The target is a response regulator receiver domain-containing protein from Reichenbachiellaceae.

Target sequence: MKKLKCVLLIDDDKDCNFLQKRTILRSTWVEYVEVARNGEMALEILKKAKFTPELIFLDINMPKMNGWEFLNELKKIKDTFEKKIVVIMLSSSLNPDDRVLAETYDIVGGFQSKYLDEASLKQILVDHFPTRFDFQQKASR

Starting nanobody, numbered sequentially rather than by an antibody scheme: QVQLQESGGGLVQPGGSLRLSCAASGTISSLFFMGWYRQAPGKERELVASINDGGNAFYAESVEGRFTISRDNVKNTLYLQMNSLKPEDTAMYYCRDFIANSWGQGTQVTVSS

Modelled complex:
């Protein structure tokens, strides 16, 4: 398996970012994790990144630039990156209207509750990076 | 809307133990991603322990080996077992649901001889 080079976490909550970064790095499937506490910071990280994040976890509700505003800005610049970017949107409420809106963005690969563990990370990697993450499981569903 | 209510605080001697409880109620409560915070006088509130859906726990360095976070999904209750308590553990303790971004009102723990 080849690691993802960089994942970007976008959430205004410092403790959520700390705990989720810890989970991602302990999995050993990701080499670097960048953190942004708002959409504006996330855009600056993307513009200056040595390694383009291939996977972004994006919280919808943030101050300054919310998750939807960030998505709209990302759409404008996504083709300037050498790698395809997959966005997984995180929501505390799983509002059905938000899920429908998220599905209108072709860069968005998923919409789920605001928590991440090793099992959910594994499933995301299998679903979106199958040529790099081909886990041979003895018991698979 | 998730409502959180802490209990189990009190006055204890150094070396003693307390078990904090956080009862969750409301429309939907999950306990999937929960934490305990504390705030000592004159200090900022800090994360003490957390537990995720898979049962993985995080502990702050100052409490690792002495505190244990757990949950009971039947009772919708989060616990913090605090052993070998020190005067430095004196603080108001808060329970948090990270998904709902809900906080309890706090329970006071005082470690004094």
């Amino acid at each position: 398996m080849k690691k993802l080079k960089c994942v970007l976490l976008i959430d205004d909550d410092k403790d959520c970012n700390f705990l989720q970064k810890r989970t991602i790095l302990r999995s050993t499937w990701v080499e670097y994790v960048e953190v942004a506490r708002n959409g504006e910071m996330a855009l600056e990280i993307l513009k200056k990144a040595k390694f383009t994040p291939e996977l972004i976890f994006l919280d919808i509700n943030m101050p300054k630039m919310n998750g939807w505003e960030f998505l709209n800005e990302l759409k404008k610049i996504k083709d300037t990156f050498e790698k395809k970017i997959v966005v997984i949107m995180l929501s505390s409420s799983l509002n059905p209207d938000d899920r429908v809106l998220a599905e209108t963005y072709d860069i968005v690969g998923g919409f789920q509750s605001k928590y991440l563990d090793e099992a959910s990370l594994k499933q995301i990697l299998v679903d979106h990076f199958p040529t790099r993450f081909d886990f041979q499981q003895k018991a698979s569903r | 809307q998730v409502q959180l209510q802490e209990s189990g605080g009190g006055l204890v001697q150094p070396g003693g133990s307390l078990r904090l409880s956080c009862a969750a109620s409301g429309t939907i409560s999950s306990l999937f991603f929960m934490g305990w915070y504390r705030q000592a006088p004159g200090k900022e509130r800090e994360l003490v322990a957390s537990i995720n859906d898979g049962g993985n726990a995080f502990y702050a360095e100052s409490v690792e080996g002495r505190f244990t976070i757990s949950r009971d999904n039947v009772k919708n209750t989060l616990y913090l077992q605090m052993n070998s308590l020190k005067p430095e553990d004196t603080a108001m303790y808060y329970c948090r649901d990270f998904i709902a971004n809900s906080w309890g009102q706090g329970t006071q723990v005082t470690v004094s001889s």

All structures and effects on binding described here are computed, and none is confirmed by experiment.

The first variant, p.Phe32Lys, replaces a CDR1 ring that rests on the target's loop residue Tyr115. It is predicted to benefit binding greatly and becomes the working design. Lys32 only grazes Tyr115, so its contacts do not explain the gain, though a positive charge may suit the nearby target Asp117.

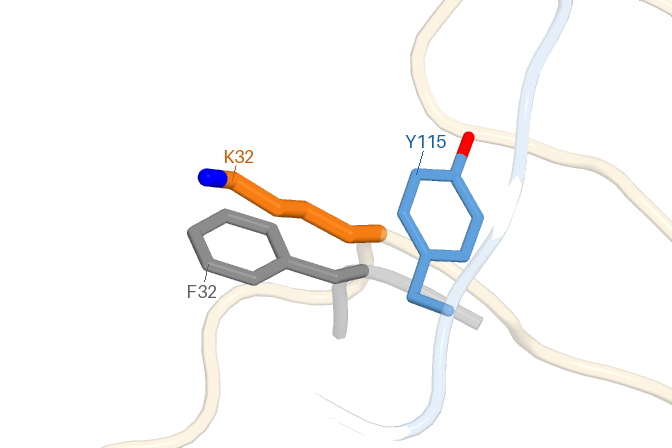
p.Phe32Lys beside target Tyr115, with the old side chain gray, the new one orange and target residues blue. Only one of the repeated predictions is pictured each time, with dashes for its possible hydrogen bonds; some don't hold up in repeat predictions, and the text doesn't count them.

In p.Phe33Ala/p.Ile99His, the old CDR1 phenylalanine contacts the target's helical Leu19 and the CDR3 isoleucine contacts target Tyr115. The binder is expected to grip far more loosely, and the variant is dropped. His99 hydrogen-bonds to target Ser113 and both new residues touch Tyr115, but Ala33 misses Leu19. Lost hydrophobic cover may outweigh the new bond.

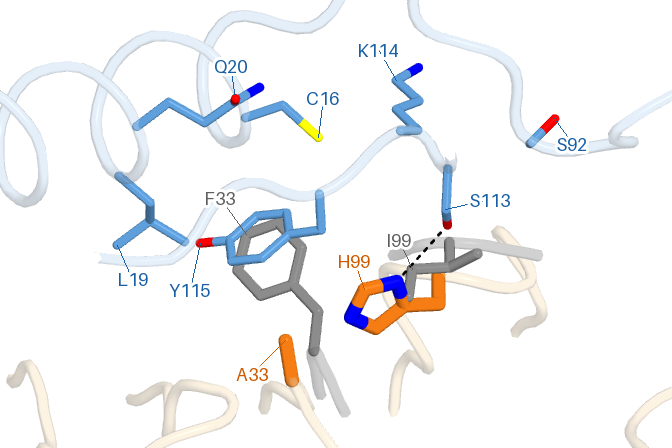
p.Phe33Ala/p.Ile99His with target residues including Leu19, Ser113 and Tyr115.

Next, p.Phe33Leu/p.Asn56Trp/p.Ala57Pro/p.Phe58Tyr changes position 33 and three CDR2 residues. Asn56 has no lasting contact, the Ala57 backbone hydrogen-bonds to target Arg22, and Phe58 lies against target Phe18, Leu19 and Arg22. The prediction is a gain, and all four mutations enter the working design. Leu33 spans target Leu19 and Tyr115, Pro57 and Tyr58 keep the earlier contacts, and Trp56 covers target Arg22, Thr23 and Arg26. The added surface probably helps, although this variant cannot apportion credit.

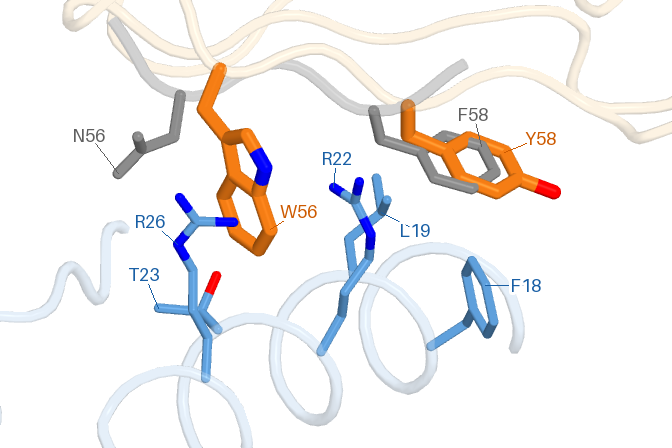
p.Asn56Trp and p.Phe58Tyr with target Phe18, Leu19, Arg22, Thr23 and Arg26.

The pair p.Asn52Arg/p.Arg96Trp replaces a CDR2 residue that brushes target Tyr115 and a CDR3 arginine salt-bridged to target Asp13. It is predicted to be highly detrimental and is discarded. No reliable binding arrangement emerges. Tryptophan cannot supply the salt bridge and arginine may crowd position 52, so either could be responsible.

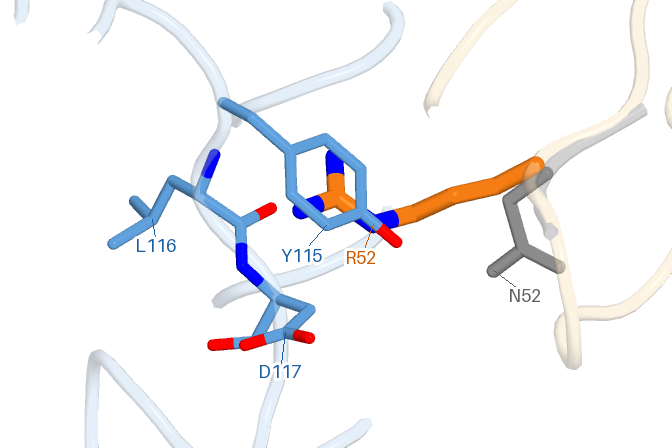
p.Asn52Arg, overlaid on the earlier design's pose, with target Tyr115, Leu116 and Asp117.

With p.Tyr58Trp, the ring lying on target Phe18, Leu19 and Arg22 grows larger. The modelled grip is about as tight as before, and Tyr58 stays. Trp58 keeps Phe18 and Arg22 but loses Leu19, suggesting that this site accepts different aromatics without rewarding extra size.

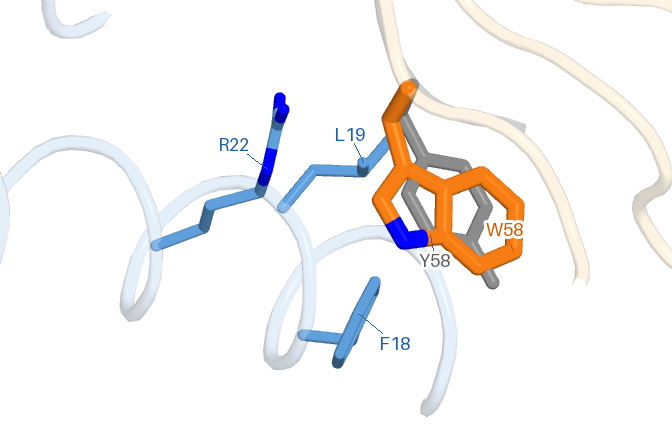
p.Tyr58Trp with target Phe18, Leu19 and Arg22.

The mutation p.Trp56Gln removes the indole covering target Arg22, Thr23 and Arg26. This is a predicted loss, so Trp56 is retained. Gln56 finds no stable partner, and binder Leu33 slips off target Leu19. A broad ring probably lies along the arginine side chains better than a flexible amide does.

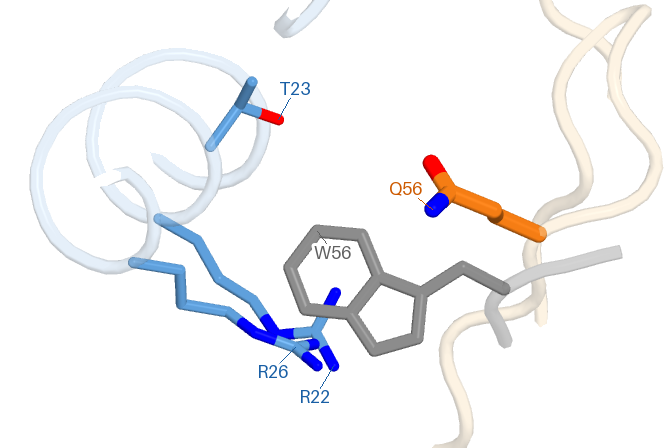
p.Trp56Gln with target Arg22, Thr23 and Arg26.

In p.Leu33Tyr/p.Asn52Arg/p.Asp53Pro/p.Tyr58Ser, the outgoing Leu33 and Tyr58 both contact the target helix around Leu19, while Asn52 skims target Tyr115 and Asp53 hydrogen-bonds to it. The computed effect is severely harmful, and the variant is set aside. Its placement on the target is uncertain. Plausible causes include the missing ring at 58 and a proline constraining CDR2.

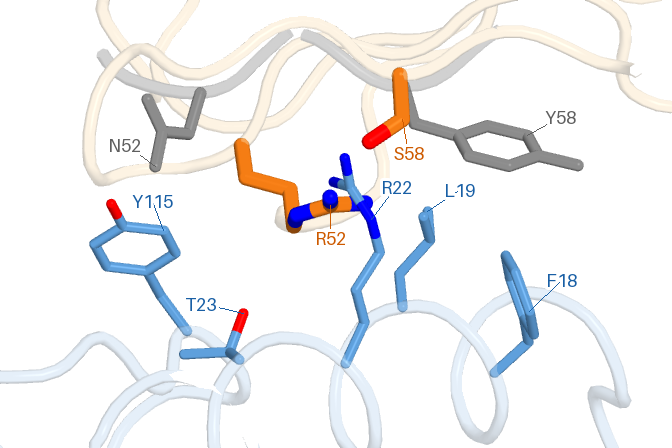
p.Asn52Arg and p.Tyr58Ser, overlaid on the earlier pose, with target Phe18, Leu19, Arg22, Thr23 and Tyr115.

The variant p.Leu33Val/p.Asn52Leu shortens the side chain spanning target Leu19 and Tyr115 and replaces the amide at the edge of Tyr115. A much looser grip is expected, and neither mutation is kept. Val33 reaches only Tyr115, Leu52 grazes target Thr23, and the binder shifts. Binder Lys32 and Asp53 lose their contacts with Tyr115, and Trp56 leaves target Arg22. Valine may be too short, or leucine too bulky at 52.

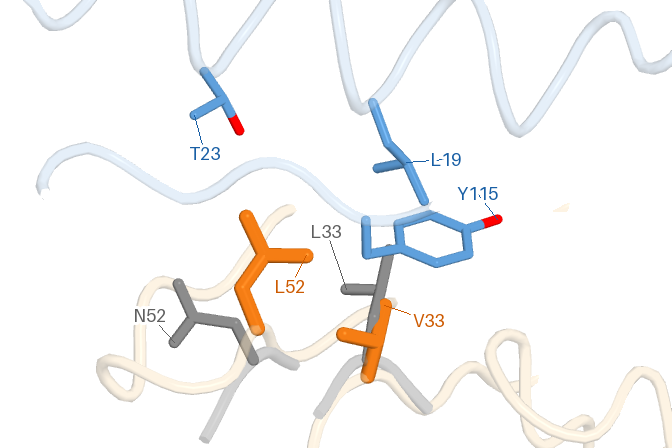
p.Leu33Val/p.Asn52Leu with target Leu19, Thr23 and Tyr115.

On its own, p.Ile99Gly removes the CDR3 side chain resting on target Tyr115. The prediction is essentially no change, and the working design stands. Gly99 lightly touches target Ser92, Lys114 and Tyr115, while binder Asp53 loses its hydrogen bond to Tyr115. Neither the isoleucine nor that bond appears essential.

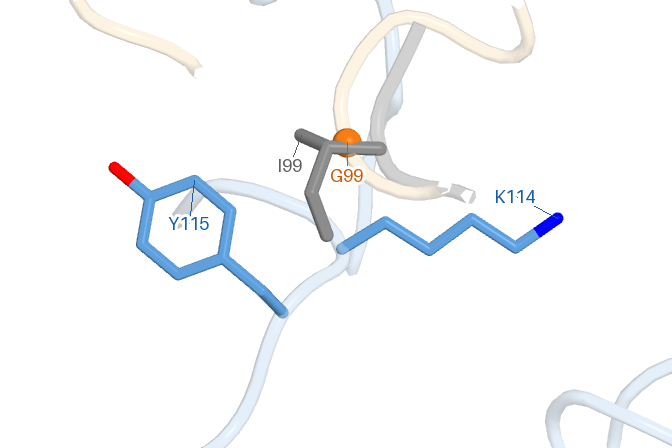
p.Ile99Gly with target Lys114 and Tyr115.

In p.Lys32Ser/p.Leu33Trp/p.Ser50Lys/p.Tyr58Thr, the old Lys32 lies against target Tyr115, and the other three all contact target Leu19. The combination is predicted to damage binding badly and is dropped. No dependable complex is modelled. Reshaping three contacts around one leucine, with a charge among them, probably spoils the hydrophobic fit.

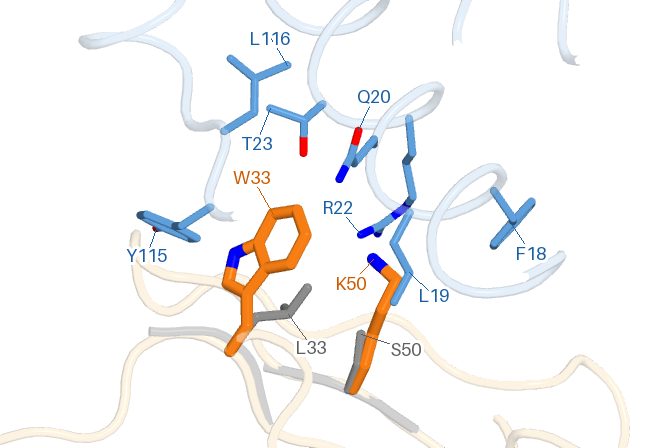
p.Leu33Trp and p.Ser50Lys, overlaid on the earlier pose, with target residues including Phe18, Leu19 and Tyr115.

The set p.Lys32Ile/p.Trp56Asp/p.Pro57Ala/p.Tyr58Phe alters one contact with target Tyr115 and three CDR2 residues gathered around target Arg22. The binder is expected to hold more loosely, so the working design is unchanged. Ile32, Ala57 and Phe58 preserve their positions' contacts. Asp56 forms a salt bridge with target Arg26, but the indole's packing is gone and binder Leu33 leaves target Leu19. An exposed ion pair may be a poor substitute for that packing, and losing the charge at 32 may also matter.

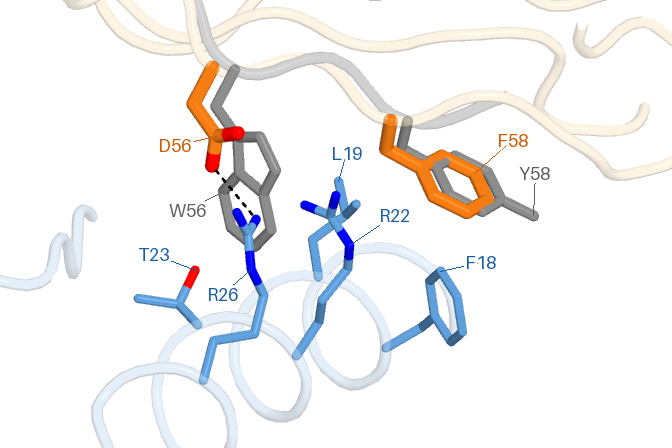
p.Trp56Asp and p.Tyr58Phe with target Phe18, Leu19, Arg22, Thr23 and Arg26.

The pair p.Asn52Thr/p.Ile99Gly changes two neighbors of target Tyr115, the first touching it lightly and the second more fully. It is a predicted gain and becomes the working design. Thr52 still only brushes Tyr115, and Gly99 skims target Ser91, Ser92 and Ser113 to Tyr115. Binder Lys32 now lies against target Asp117 and forms a salt bridge with it, although Asp53 loses its bond to Tyr115 and Arg96 nears the like-charged target Lys114. Since Gly99 alone is neutral, Thr52 seems to contribute, perhaps by acting with it to settle the loops.

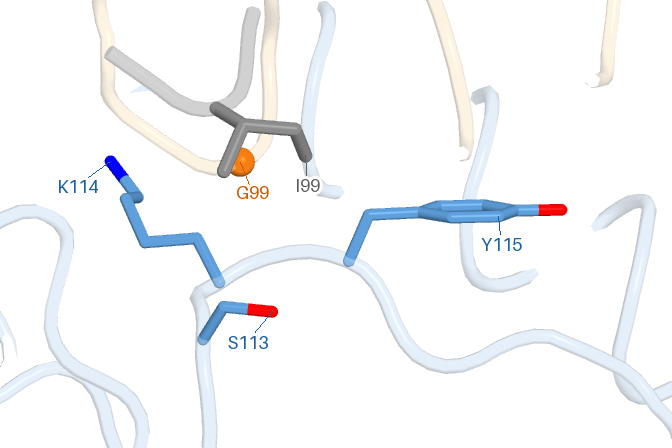
p.Ile99Gly with target Ser113, Lys114 and Tyr115.

With p.Thr52Asn/p.Arg96Lys, the residue skimming target Tyr115 reverts, and the arginine paired with target Asp13 is swapped for another cation. The predicted effect is detrimental, and both mutations are discarded. Lys96 keeps the salt bridge and Asn52 the light touch, but binder Lys32 no longer packs against target Asp117. Undoing Thr52 could account for the loss, so lysine at 96 is not clearly at fault.

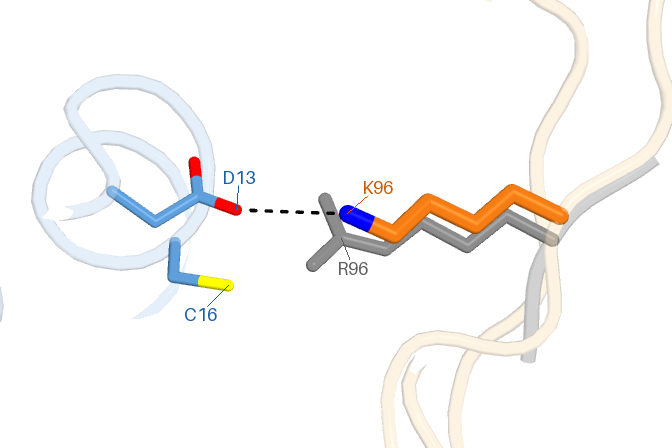
p.Arg96Lys with target Asp13 and Cys16.

The single mutation p.Leu33Tyr puts a ring where leucine spans target Leu19 and Tyr115. The modelled grip loosens, and Leu33 stays. Tyr33 reaches both partners, yet binder Lys32 loses its packing on target Asp117. The larger side chain may nudge its CDR1 neighbor out of place.

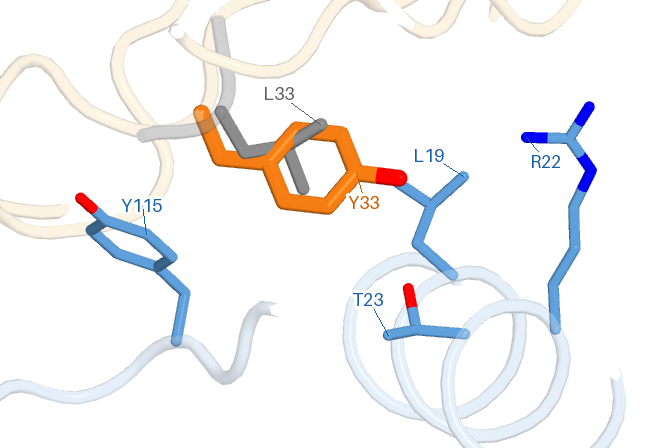
p.Leu33Tyr with target Leu19, Arg22, Thr23 and Tyr115.

In p.Lys32Val/p.Ser50Trp/p.Thr52Leu/p.Ala100Gln, the outgoing lysine engages target Tyr115, Asp117 and Ser120, and Ser50 sits against target Leu19. Thr52 and CDR3 Ala100 graze target Tyr115 and Ser92, respectively. The prediction is a large loss, and nothing carries forward. The binder's position is unresolved. Valine cannot make the lysine's polar bonds, and tryptophan may not fit at 50.

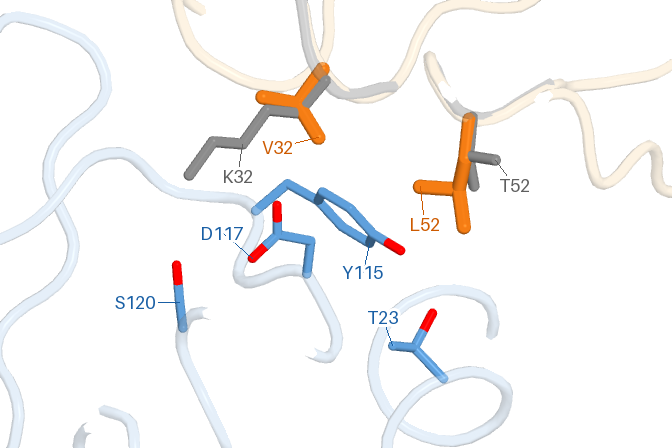
p.Lys32Val and p.Thr52Leu, overlaid on the earlier pose, with target Thr23, Tyr115, Asp117 and Ser120.

The variant p.Ser50Arg/p.Tyr58Ser changes two CDR2 contacts of target Leu19, with the tyrosine also covering target Phe18 and Arg22. It is predicted to be strongly detrimental and is not kept. No trustworthy docking results. A long cation beside the leucine and the loss of aromatic cover could each be to blame.

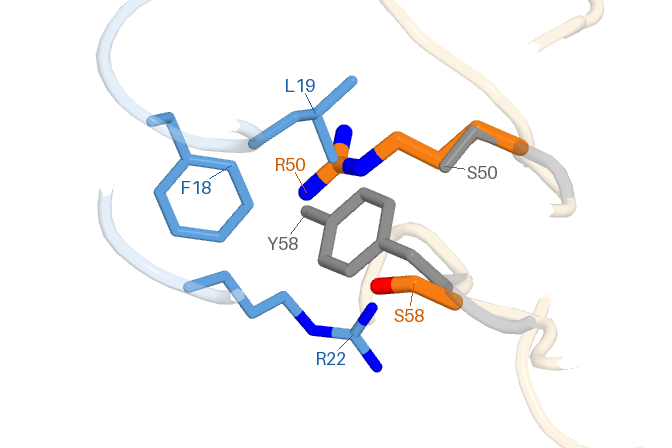
p.Ser50Arg/p.Tyr58Ser, overlaid on the earlier pose, with target Phe18, Leu19 and Arg22.

In p.Thr52Ser/p.Pro57Ile/p.Tyr58Ile/p.Asn101Gly, Thr52 and CDR3 Asn101 start with faint contacts to target Tyr115 and Ser92, respectively, while Pro57 and Tyr58 both engage target Arg22. A far weaker grip is expected, and the variant is dropped. The modelled complex is too uncertain to assign contacts. Branched isoleucine may not replace a flat ring at 58, though the other mutations could contribute.

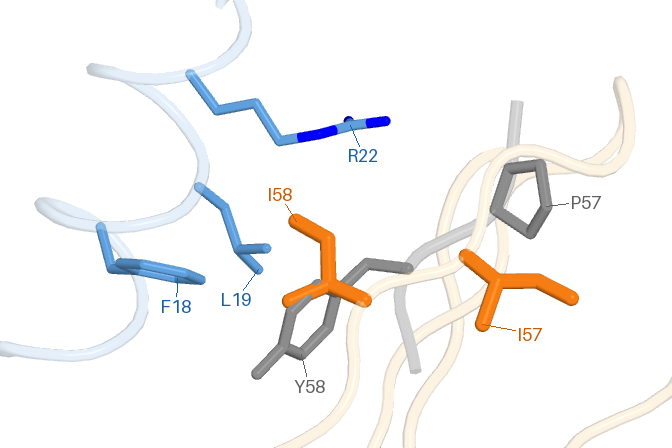
p.Pro57Ile and p.Tyr58Ile with target Phe18, Leu19 and Arg22.

The best design overall carries p.Phe32Lys/p.Phe33Leu/p.Asn52Thr/p.Asn56Trp/p.Ala57Pro/p.Phe58Tyr/p.Ile99Gly. It is predicted to bind far better than the start, and its interface is modelled with confidence.

Final sequence: QVQLQESGGGLVQPGGSLRLSCAASGTISSLKLMGWYRQAPGKERELVASITDGGWPYYAESVEGRFTISRDNVKNTLYLQMNSLKPEDTAMYYCRDFGANSWGQGTQVTVSS

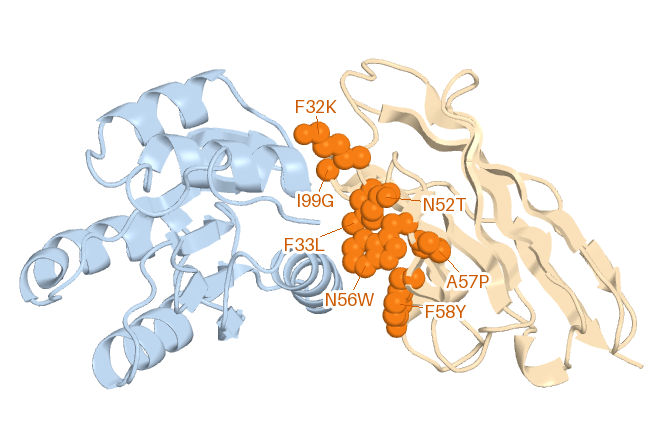
The final complex, with the target pale blue, the binder pale orange and side chains that differ from the start as orange spheres.

The predictions favor a binder that surrounds target Leu19 and covers the helix from Phe18 to Arg26. That means a medium-sized hydrophobe such as leucine at binder position 33, a small residue at 50, tryptophan at 56 and an aromatic at 58, with the backbone at 57 bonding to target Arg22. Binder Phe98 and framework Leu47 also contact Leu19, and framework Tyr37 hydrogen-bonds to target Asp15, though none of these three is varied.

Around this patch, the predictions favor positive side chains facing the target's aspartates: Lys32 for Asp117 and Arg96 for Asp13. Beside target Tyr115, they prefer Thr52 together with Gly99. They disfavor glutamine at 56 and tyrosine at 33. Very short residues at 33, bulky ones at 50 or 52 and non-aromatic ones at 58 also look best avoided, though that evidence comes only from combined mutations.